Researcher: The target is the molybdopterin synthase sulfur carrier subunit: MTTIRVVLPAPLRTMVGLEREVDVTVQGEVTQRAVLDVLEREYPALLGTIRGRADGRRRAFIRFFACEEDLSHEDPDAPLPEAVVAGREPYIVLGAMAGG

The starting antibody Fv, with heavy (HC) and light (LC) chains each numbered sequentially, is: VH: QVQLVQSGGEVKKPGASVKVSCKASGYTFTKYLISWVRQAPGQGLEWMGWINPKNGETNYEQKFQGRVTMTTDTSTGTAYMELRSLTSDDTAVYYCARLIQLKFGDTLYLAMSVWGQGTTVTVSS VL: DIQLTQSPDSLAVSLGERATINCKSSQSLSSPFFSYTPLAWYQQKPGQPPKLLIYWEEIRKSGVPDRFSGSGSGTDFTLTISSLQAEDVAVYYCQQSLGGIITFGGGTKVDIK

Predicted complex (target, then binder):
Amino acid sequence: MTTIRVVLPAPLRTMVGLEREVDVTVQGEVTQRAVLDVLEREYPALLGTIRGRADGRRRAFIRFFACEEDLSHEDPDAPLPEAVVAGREPYIVLGAMAGG
Amino acid sequence: QVQLVQSGGEVKKPGASVKVSCKASGYTFTKYLISWVRQAPGQGLEWMGWINPKNGETNYEQKFQGRVTMTTDTSTGTAYMELRSLTSDDTAVYYCARLIQLKFGDTLYLAMSVWGQGTTVTVSS
Amino acid sequence: DIQLTQSPDSLAVSLGERATINCKSSQSLSSPFFSYTPLAWYQQKPGQPPKLLIYWEEIRKSGVPDRFSGSGSGTDFTLTISSLQAEDVAVYYCQQSLGGIITFGGGTKVDIK
Repeated sequence: MTTIRVVLPAPLRTMVGLEREVDVTVQGEVTQRAVLDVLEREYPALLGTIRGRADGRRRAFIRFFACEEDLSHEDPDAPLPEAVVAGREPYIVLGAMAGG
Repeated sequence: QVQLVQSGGEVKKPGASVKVSCKASGYTFTKYLISWVRQAPGQGLEWMGWINPKNGETNYEQKFQGRVTMTTDTSTGTAYMELRSLTSDDTAVYYCARLIQLKFGDTLYLAMSVWGQGTTVTVSS
Repeated sequence: DIQLTQSPDSLAVSLGERATINCKSSQSLSSPFFSYTPLAWYQQKPGQPPKLLIYWEEIRKSGVPDRFSGSGSGTDFTLTISSLQAEDVAVYYCQQSLGGIITFGGGTKVDIK
């Protein structure tokens, strides 16, 4: 089990009632998909805000960052950077909802 | 761990050129843009331009167009900034910096996350 | 070019008190499609290179203390130091990158009162 620090944009932090980072615990290989799957399962209010409910694709106004690198166009099943897995750096979700 | 180490200070005469080096370590050199910024004594920060080490693309601030050349050597992980036709107004500390970049449509969101130690260039007769 | 005007030019704040630094752009930095703005904040101490604190208005760089925060919208942006510490004495610069062109504010010197 691996705990991943996740930073959400302010509107989404408000939806989950957090003022700071949210911790997400991932079983097995740590990927962008795994983190987001757990995040959405633990905080159902986020469903449809980061990824589309029907297609599971990143919404157009959302970006993913870690270690000062844009991961938005990377394979969602590729392993996250070691620094993220170790808890030294957060996984960052950027952007806002543009209409419902 | 991530570091940018610049070449040493230089004293130049008006009309000469200067070429400052910036050796990167601790990361994949081609993944990040390198920006150059200068600061005249007692003055604020002045952006000069950036270079993309992956493909050599540059974007120079208009004031420096025609006088500046930015290059990289990917085999050594080194960026270079050459400024030509120096005047006393070019006396400054010159910094390289690694950029955080987000591209959204045609808009670039840029910030300078890691800075070199600076290279002092003095232009005097 | 987009001009950034910082205020005040200098500011003295007692230890443990709030320091507020303003940056105003000559044009809106807002995007109709992305909630973040291309605005960053730097700290510079004498004889040192600048150090990134906040980027894209509100994202704190890793390792920067929680007392530093950024906010604002449109043309008006603020860097806040919630409880000033002795090590926070420095000059602070804002920076924008709209259109891939970078400009800096003129700087704000922060001292202990």

Where does it sit?

Modeller: It covers the target's strand residues Arg63, Phe65 and Leu94, the acidic loop at Glu68 and Glu69, and loop residues Phe61 and Gly95. All structures and binding changes here are computed predictions, not observations. Antibody residues carry HC or LC; the others are the target's.

Researcher: What happens with HC K31R, HC I100L and LC Y55G?

Modeller: That mutant ranks far lower. In the parent sequence, HC Lys31 in CDR-H1 pairs with Glu69, HC Ile100 in CDR-H3 rests against Phe65 and Glu68, and framework LC Tyr55 grazes Ile92. The mutant cannot be placed reliably, so contacts don't explain the drop.

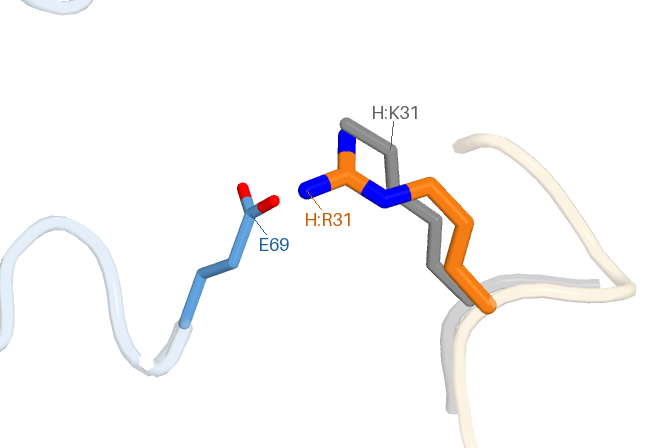
HC K31R near Glu69, overlaid on the parent's pose, with the old side chain gray, the new orange and target residues blue. Only one of the repeated predictions is pictured each time, with dashes for its possible hydrogen bonds; only those that persist from model to model count as bonds in the text.

Researcher: And LC F33G with LC K61H?

Modeller: The ranking holds level, and the parent stays. Glycine in CDR-L1 gives up most of the packing against Phe61, while histidine in CDR-L2 replaces a salt bridge to Glu68 with a hydrogen bond. LC Glu58 gains a backbone hydrogen bond with Arg20, which may compensate.

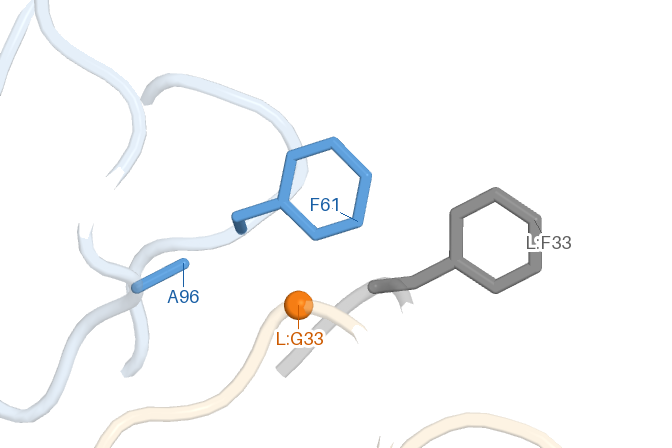
LC F33G beside Phe61 and Ala96.

Researcher: What about HC Y32F and HC F104V?

Modeller: The modelled interaction gets stronger, and this becomes the parent sequence. Without its hydroxyl, HC Phe32 loses a hydrogen bond to the Cys67 backbone but lies against Glu69 as well as Glu68. The smaller HC Val104 keeps Arg63 and releases Phe61. Either change could be responsible.

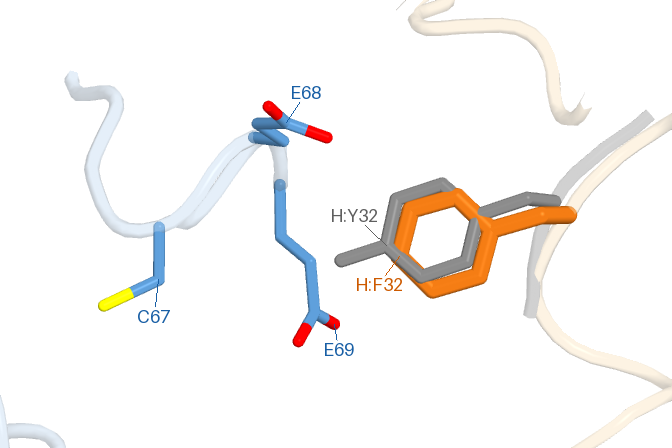
HC Y32F with Cys67, Glu68 and Glu69.

Researcher: How do HC K31N, LC F33V and LC Y55V fare?

Modeller: They rank lower and are dropped. Neutral asparagine cannot keep the Glu69 salt bridge, plausibly the main cost. LC Val33 still meets Phe61, but LC Val55 loses tyrosine's light touch on Phe65 and Ile92.

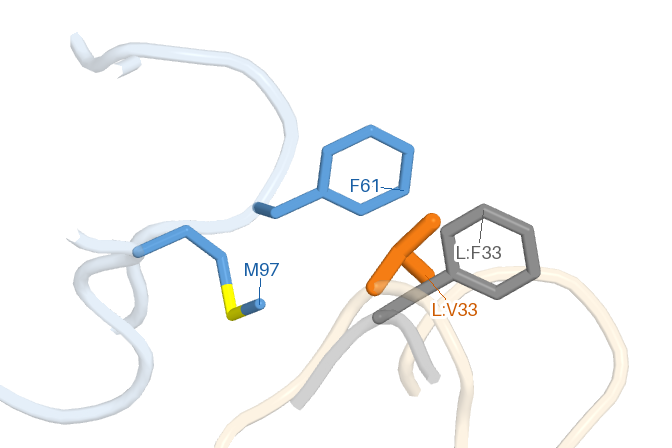
LC F33V near Phe61 and Met97.

Researcher: Suppose we take HC Q101K, LC F33N and LC Y36Q.

Modeller: This mutant ranks higher and takes over as parent. LC Gln36 keeps tyrosine's packing on Leu94, and its amide suits the exposed Gly95 backbone, adding a hydrogen bond. LC Asn33 retains Phe61, and HC 101 still only brushes Phe65. Elsewhere, LC Phe34 reaches Phe61, LC Ile59 meets Ile92, and LC Glu58 pairs with helical Arg13. The credit cannot be divided among the changes.

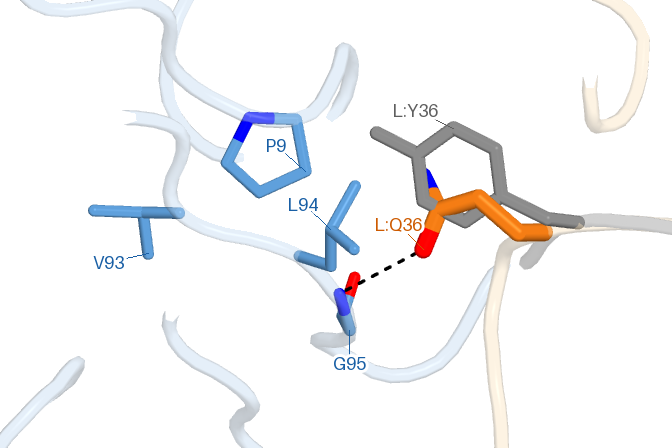
LC Y36Q among Pro9, Val93, Leu94 and Gly95.

Researcher: What of HC F32H, HC R98K and LC E58I?

Modeller: The modelled interaction is essentially unchanged, so the parent stands. Histidine trades packing on the glutamates for a hydrogen bond to Glu69, and lysine preserves the Glu68 salt bridge. Isoleucine forfeits the Arg13 bridge, perhaps offset by HC Lys103 making a backbone hydrogen bond with Arg63 and LC Tyr55 settling against Phe65.

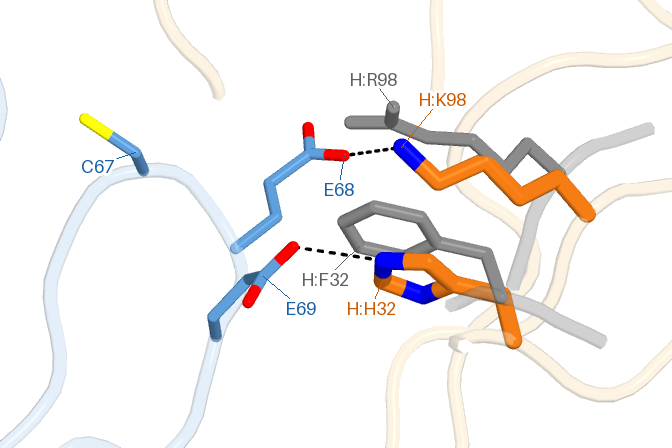
HC F32H and HC R98K near Cys67, Glu68 and Glu69.

Researcher: And HC K31L, LC F34R and LC W56M?

Modeller: The modelled interaction gets much weaker; none is kept. LC Phe34 lies across Phe61, Arg63, Leu94 and Gly95, whereas arginine only skims Gly95 and Ala96. A positive charge probably suits that largely nonpolar patch beside Arg63 poorly. HC Leu31 loses Glu69, and LC Gln36 its hydrogen bond, although LC Met56 keeps tryptophan's partners, Phe65 and Leu94.

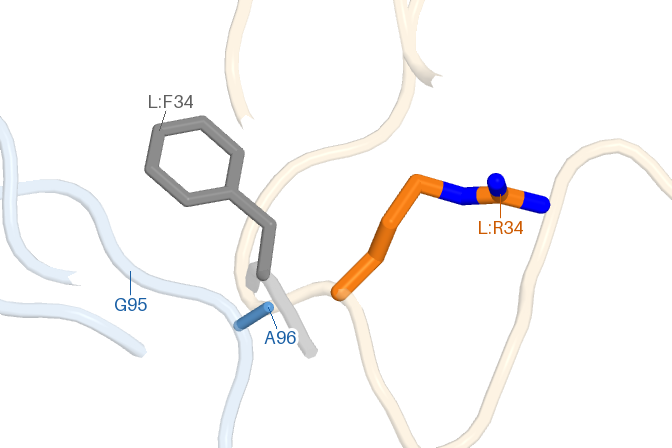
LC F34R near Gly95 and Ala96, with the old binder overlaid on the new pose.

Researcher: Where do HC F32N and LC E58K land?

Modeller: Lower than the parent, which remains. Asparagine lacks the ring that covers Glu68 and Glu69, and LC Lys58 loses Arg13. Since isoleucine also broke that bridge without a net cost, the missing ring or the reversed charge seems the likelier cause.

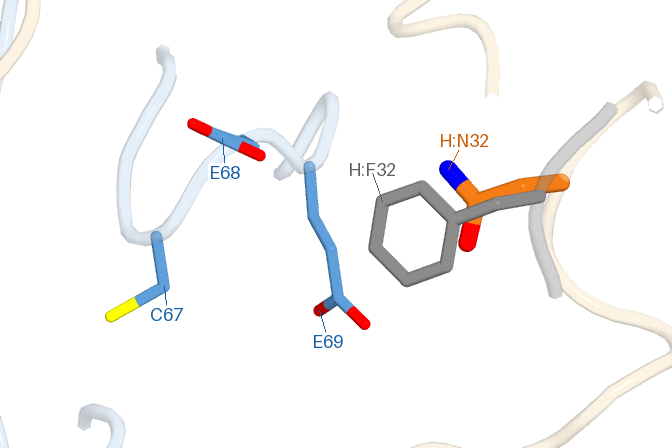
HC F32N beside Cys67, Glu68 and Glu69.

Researcher: What comes of HC I100N with LC K61N?

Modeller: A weaker modelled interaction, so both are discarded. HC Asn100 still touches Phe65 and Glu68, but a polar amide may suit the aromatic ring less. LC Asn61 loses Glu68 altogether, whereas histidine there held a hydrogen bond.

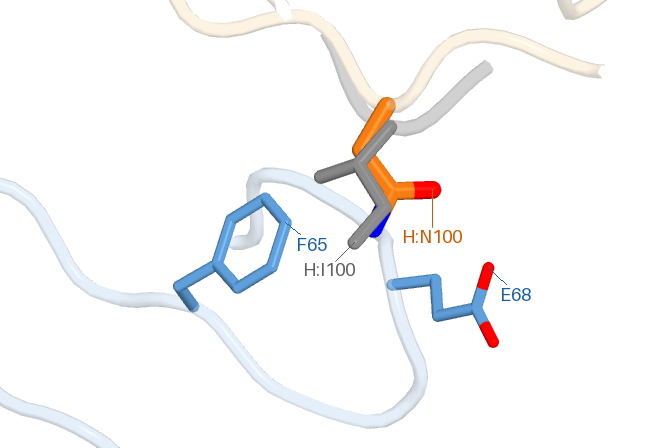
HC I100N against Phe65 and Glu68.

Researcher: How about LC S35T and LC K61R?

Modeller: They rank alongside the parent and aren't adopted. Threonine keeps serine's hydrogen bond to the Gly95 backbone and adds packing on Pro11, Gly95 and Ala96. Arginine maintains the Glu68 salt bridge. The extra contact brings no evident gain.

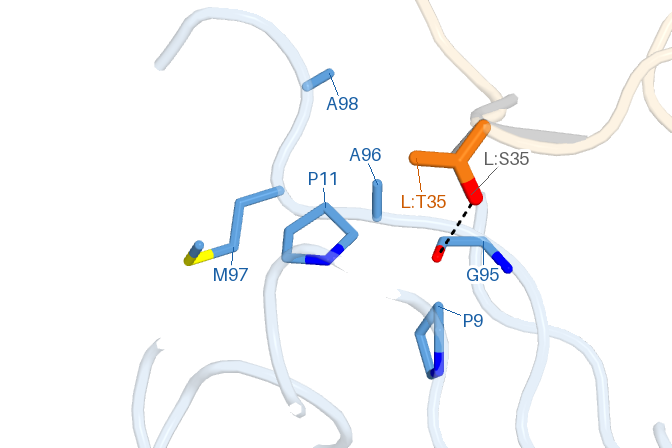
LC S35T amid Pro9, Pro11, Gly95, Ala96, Met97 and Ala98.

Researcher: And LC T37S with LC R60L?

Modeller: The mutant ranks higher and is the new parent sequence. LC Arg60 in CDR-L2 sits close to the like-charged Arg20; leucine removes that repulsion and packs against it instead. LC Glu58 also gains a hydrogen bond to the Ala10 backbone. Neither residue at LC 37 makes lasting contact, so charge relief is the likelier explanation, though it isn't isolated.

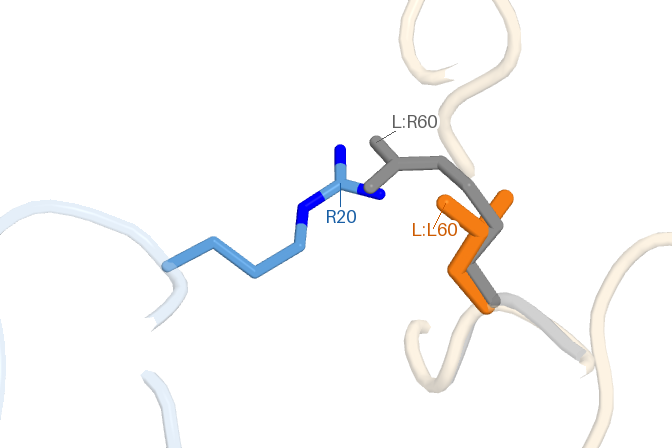
LC R60L next to Arg20.

Researcher: What do HC K103E, LC F34W and LC W56A do?

Modeller: They rank much lower and are set aside. The bulkier LC Trp34 keeps Phe61 and Gly95 but loses Arg63 and Leu94, while LC Ala56 is too short to reach Phe65 or Leu94. LC Gln36 again loses its hydrogen bond. HC 103 only grazes Arg63 with either charge, so disrupted LC packing probably dominates.

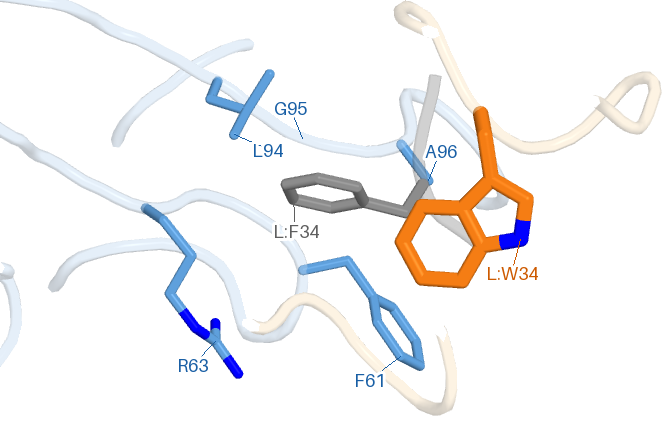
LC F34W with Phe61, Arg63, Leu94, Gly95 and Ala96.

Researcher: What about LC N33D and LC S62T?

Modeller: There is no real shift in rank, and the parent is retained. Aspartate meets Phe61 as asparagine does. Threonine preserves serine's hydrogen bond to Glu89 and adds some packing there.

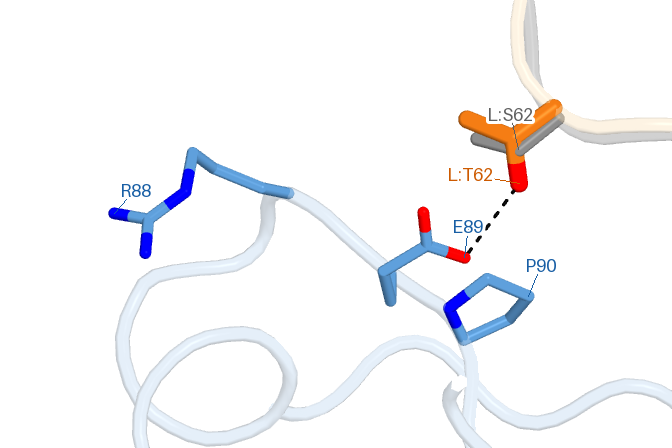
LC S62T near Arg88, Glu89 and Pro90.

Researcher: And HC K31N paired with LC S62R?

Modeller: The modelled interaction gets weaker, leaving the parent in place. LC Arg62 turns the Glu89 hydrogen bond into a salt bridge, but HC Asn31 gives up the one to Glu69. Every mutant replacing HC Lys31 ranks lower, even with arginine, suggesting lysine itself fits best, though other changes always accompany it.

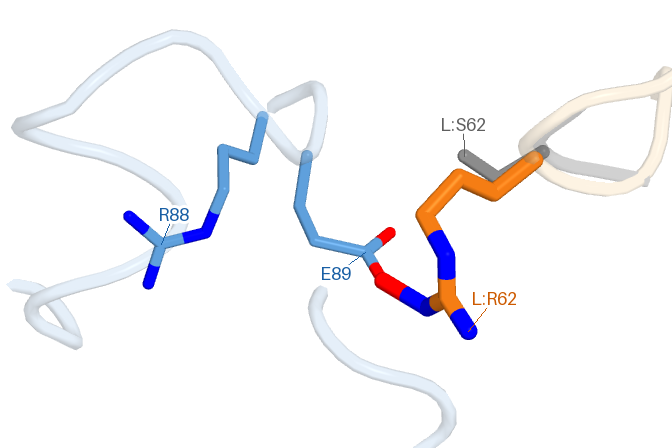
LC S62R beside Arg88 and Glu89.

Researcher: How do HC R98I and HC L102V compare?

Modeller: They rank lower and aren't carried forward. HC Val102 keeps leucine's contacts with Arg63 and Asp70 and adds Phe65, but HC Ile98 abandons the Glu68 salt bridge. Lysine was tolerated there, which points to the lost charge.

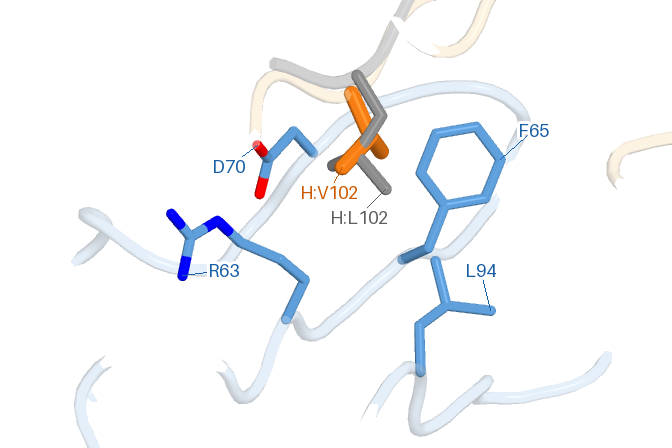
HC L102V with Arg63, Phe65, Asp70 and Leu94.

Researcher: Which design is best overall?

Modeller: The one carrying HC Y32F, Q101K and F104V with LC F33N, Y36Q, T37S and R60L. It ranks far higher than the start, with a confidently predicted interface: VH: QVQLVQSGGEVKKPGASVKVSCKASGYTFTKFLISWVRQAPGQGLEWMGWINPKNGETNYEQKFQGRVTMTTDTSTGTAYMELRSLTSDDTAVYYCARLIKLKVGDTLYLAMSVWGQGTTVTVSS VL: DIQLTQSPDSLAVSLGERATINCKSSQSLSSPNFSQSPLAWYQQKPGQPPKLLIYWEEILKSGVPDRFSGSGSGTDFTLTISSLQAEDVAVYYCQQSLGGIITFGGGTKVDIK

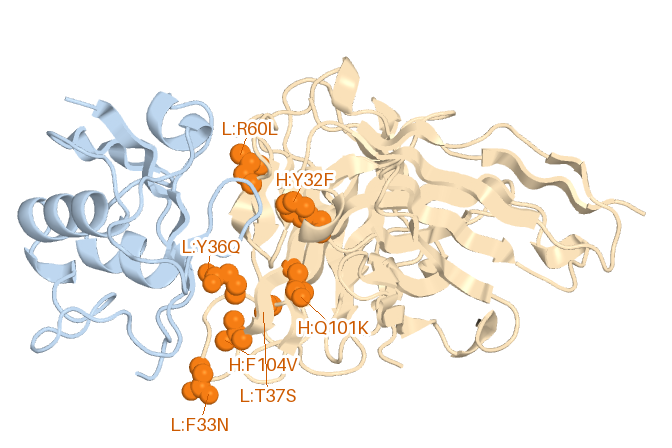
The final complex, with the target pale blue, the binder pale orange and changed side chains as orange spheres.

Researcher: So what does this target want?

Modeller: Allowing that the changes come in groups, the predictions favor positive partners for its acidic loop: lysine at HC 31 for Glu69, and arginine or lysine at HC 98 and LC 61 for Glu68, where LC His61 also passes. A ring at HC 32 suits the same loop.

The surface around Phe65 and Leu94 favors phenylalanine at LC 34 and substantial, largely nonpolar side chains at LC 55, LC 56 and HC 100. Hydrogen bonds from LC 35 and LC Gln36 suit the Gly95 backbone, and leucine at LC 60 suits Arg20. LC 33 seems permissive.

The predictions argue against positive charge facing Arg20 or Arg13, losing the salt bridges to the acidic loop, replacing LC Phe34 with arginine or tryptophan, and cutting LC 55 or LC 56 down to small residues.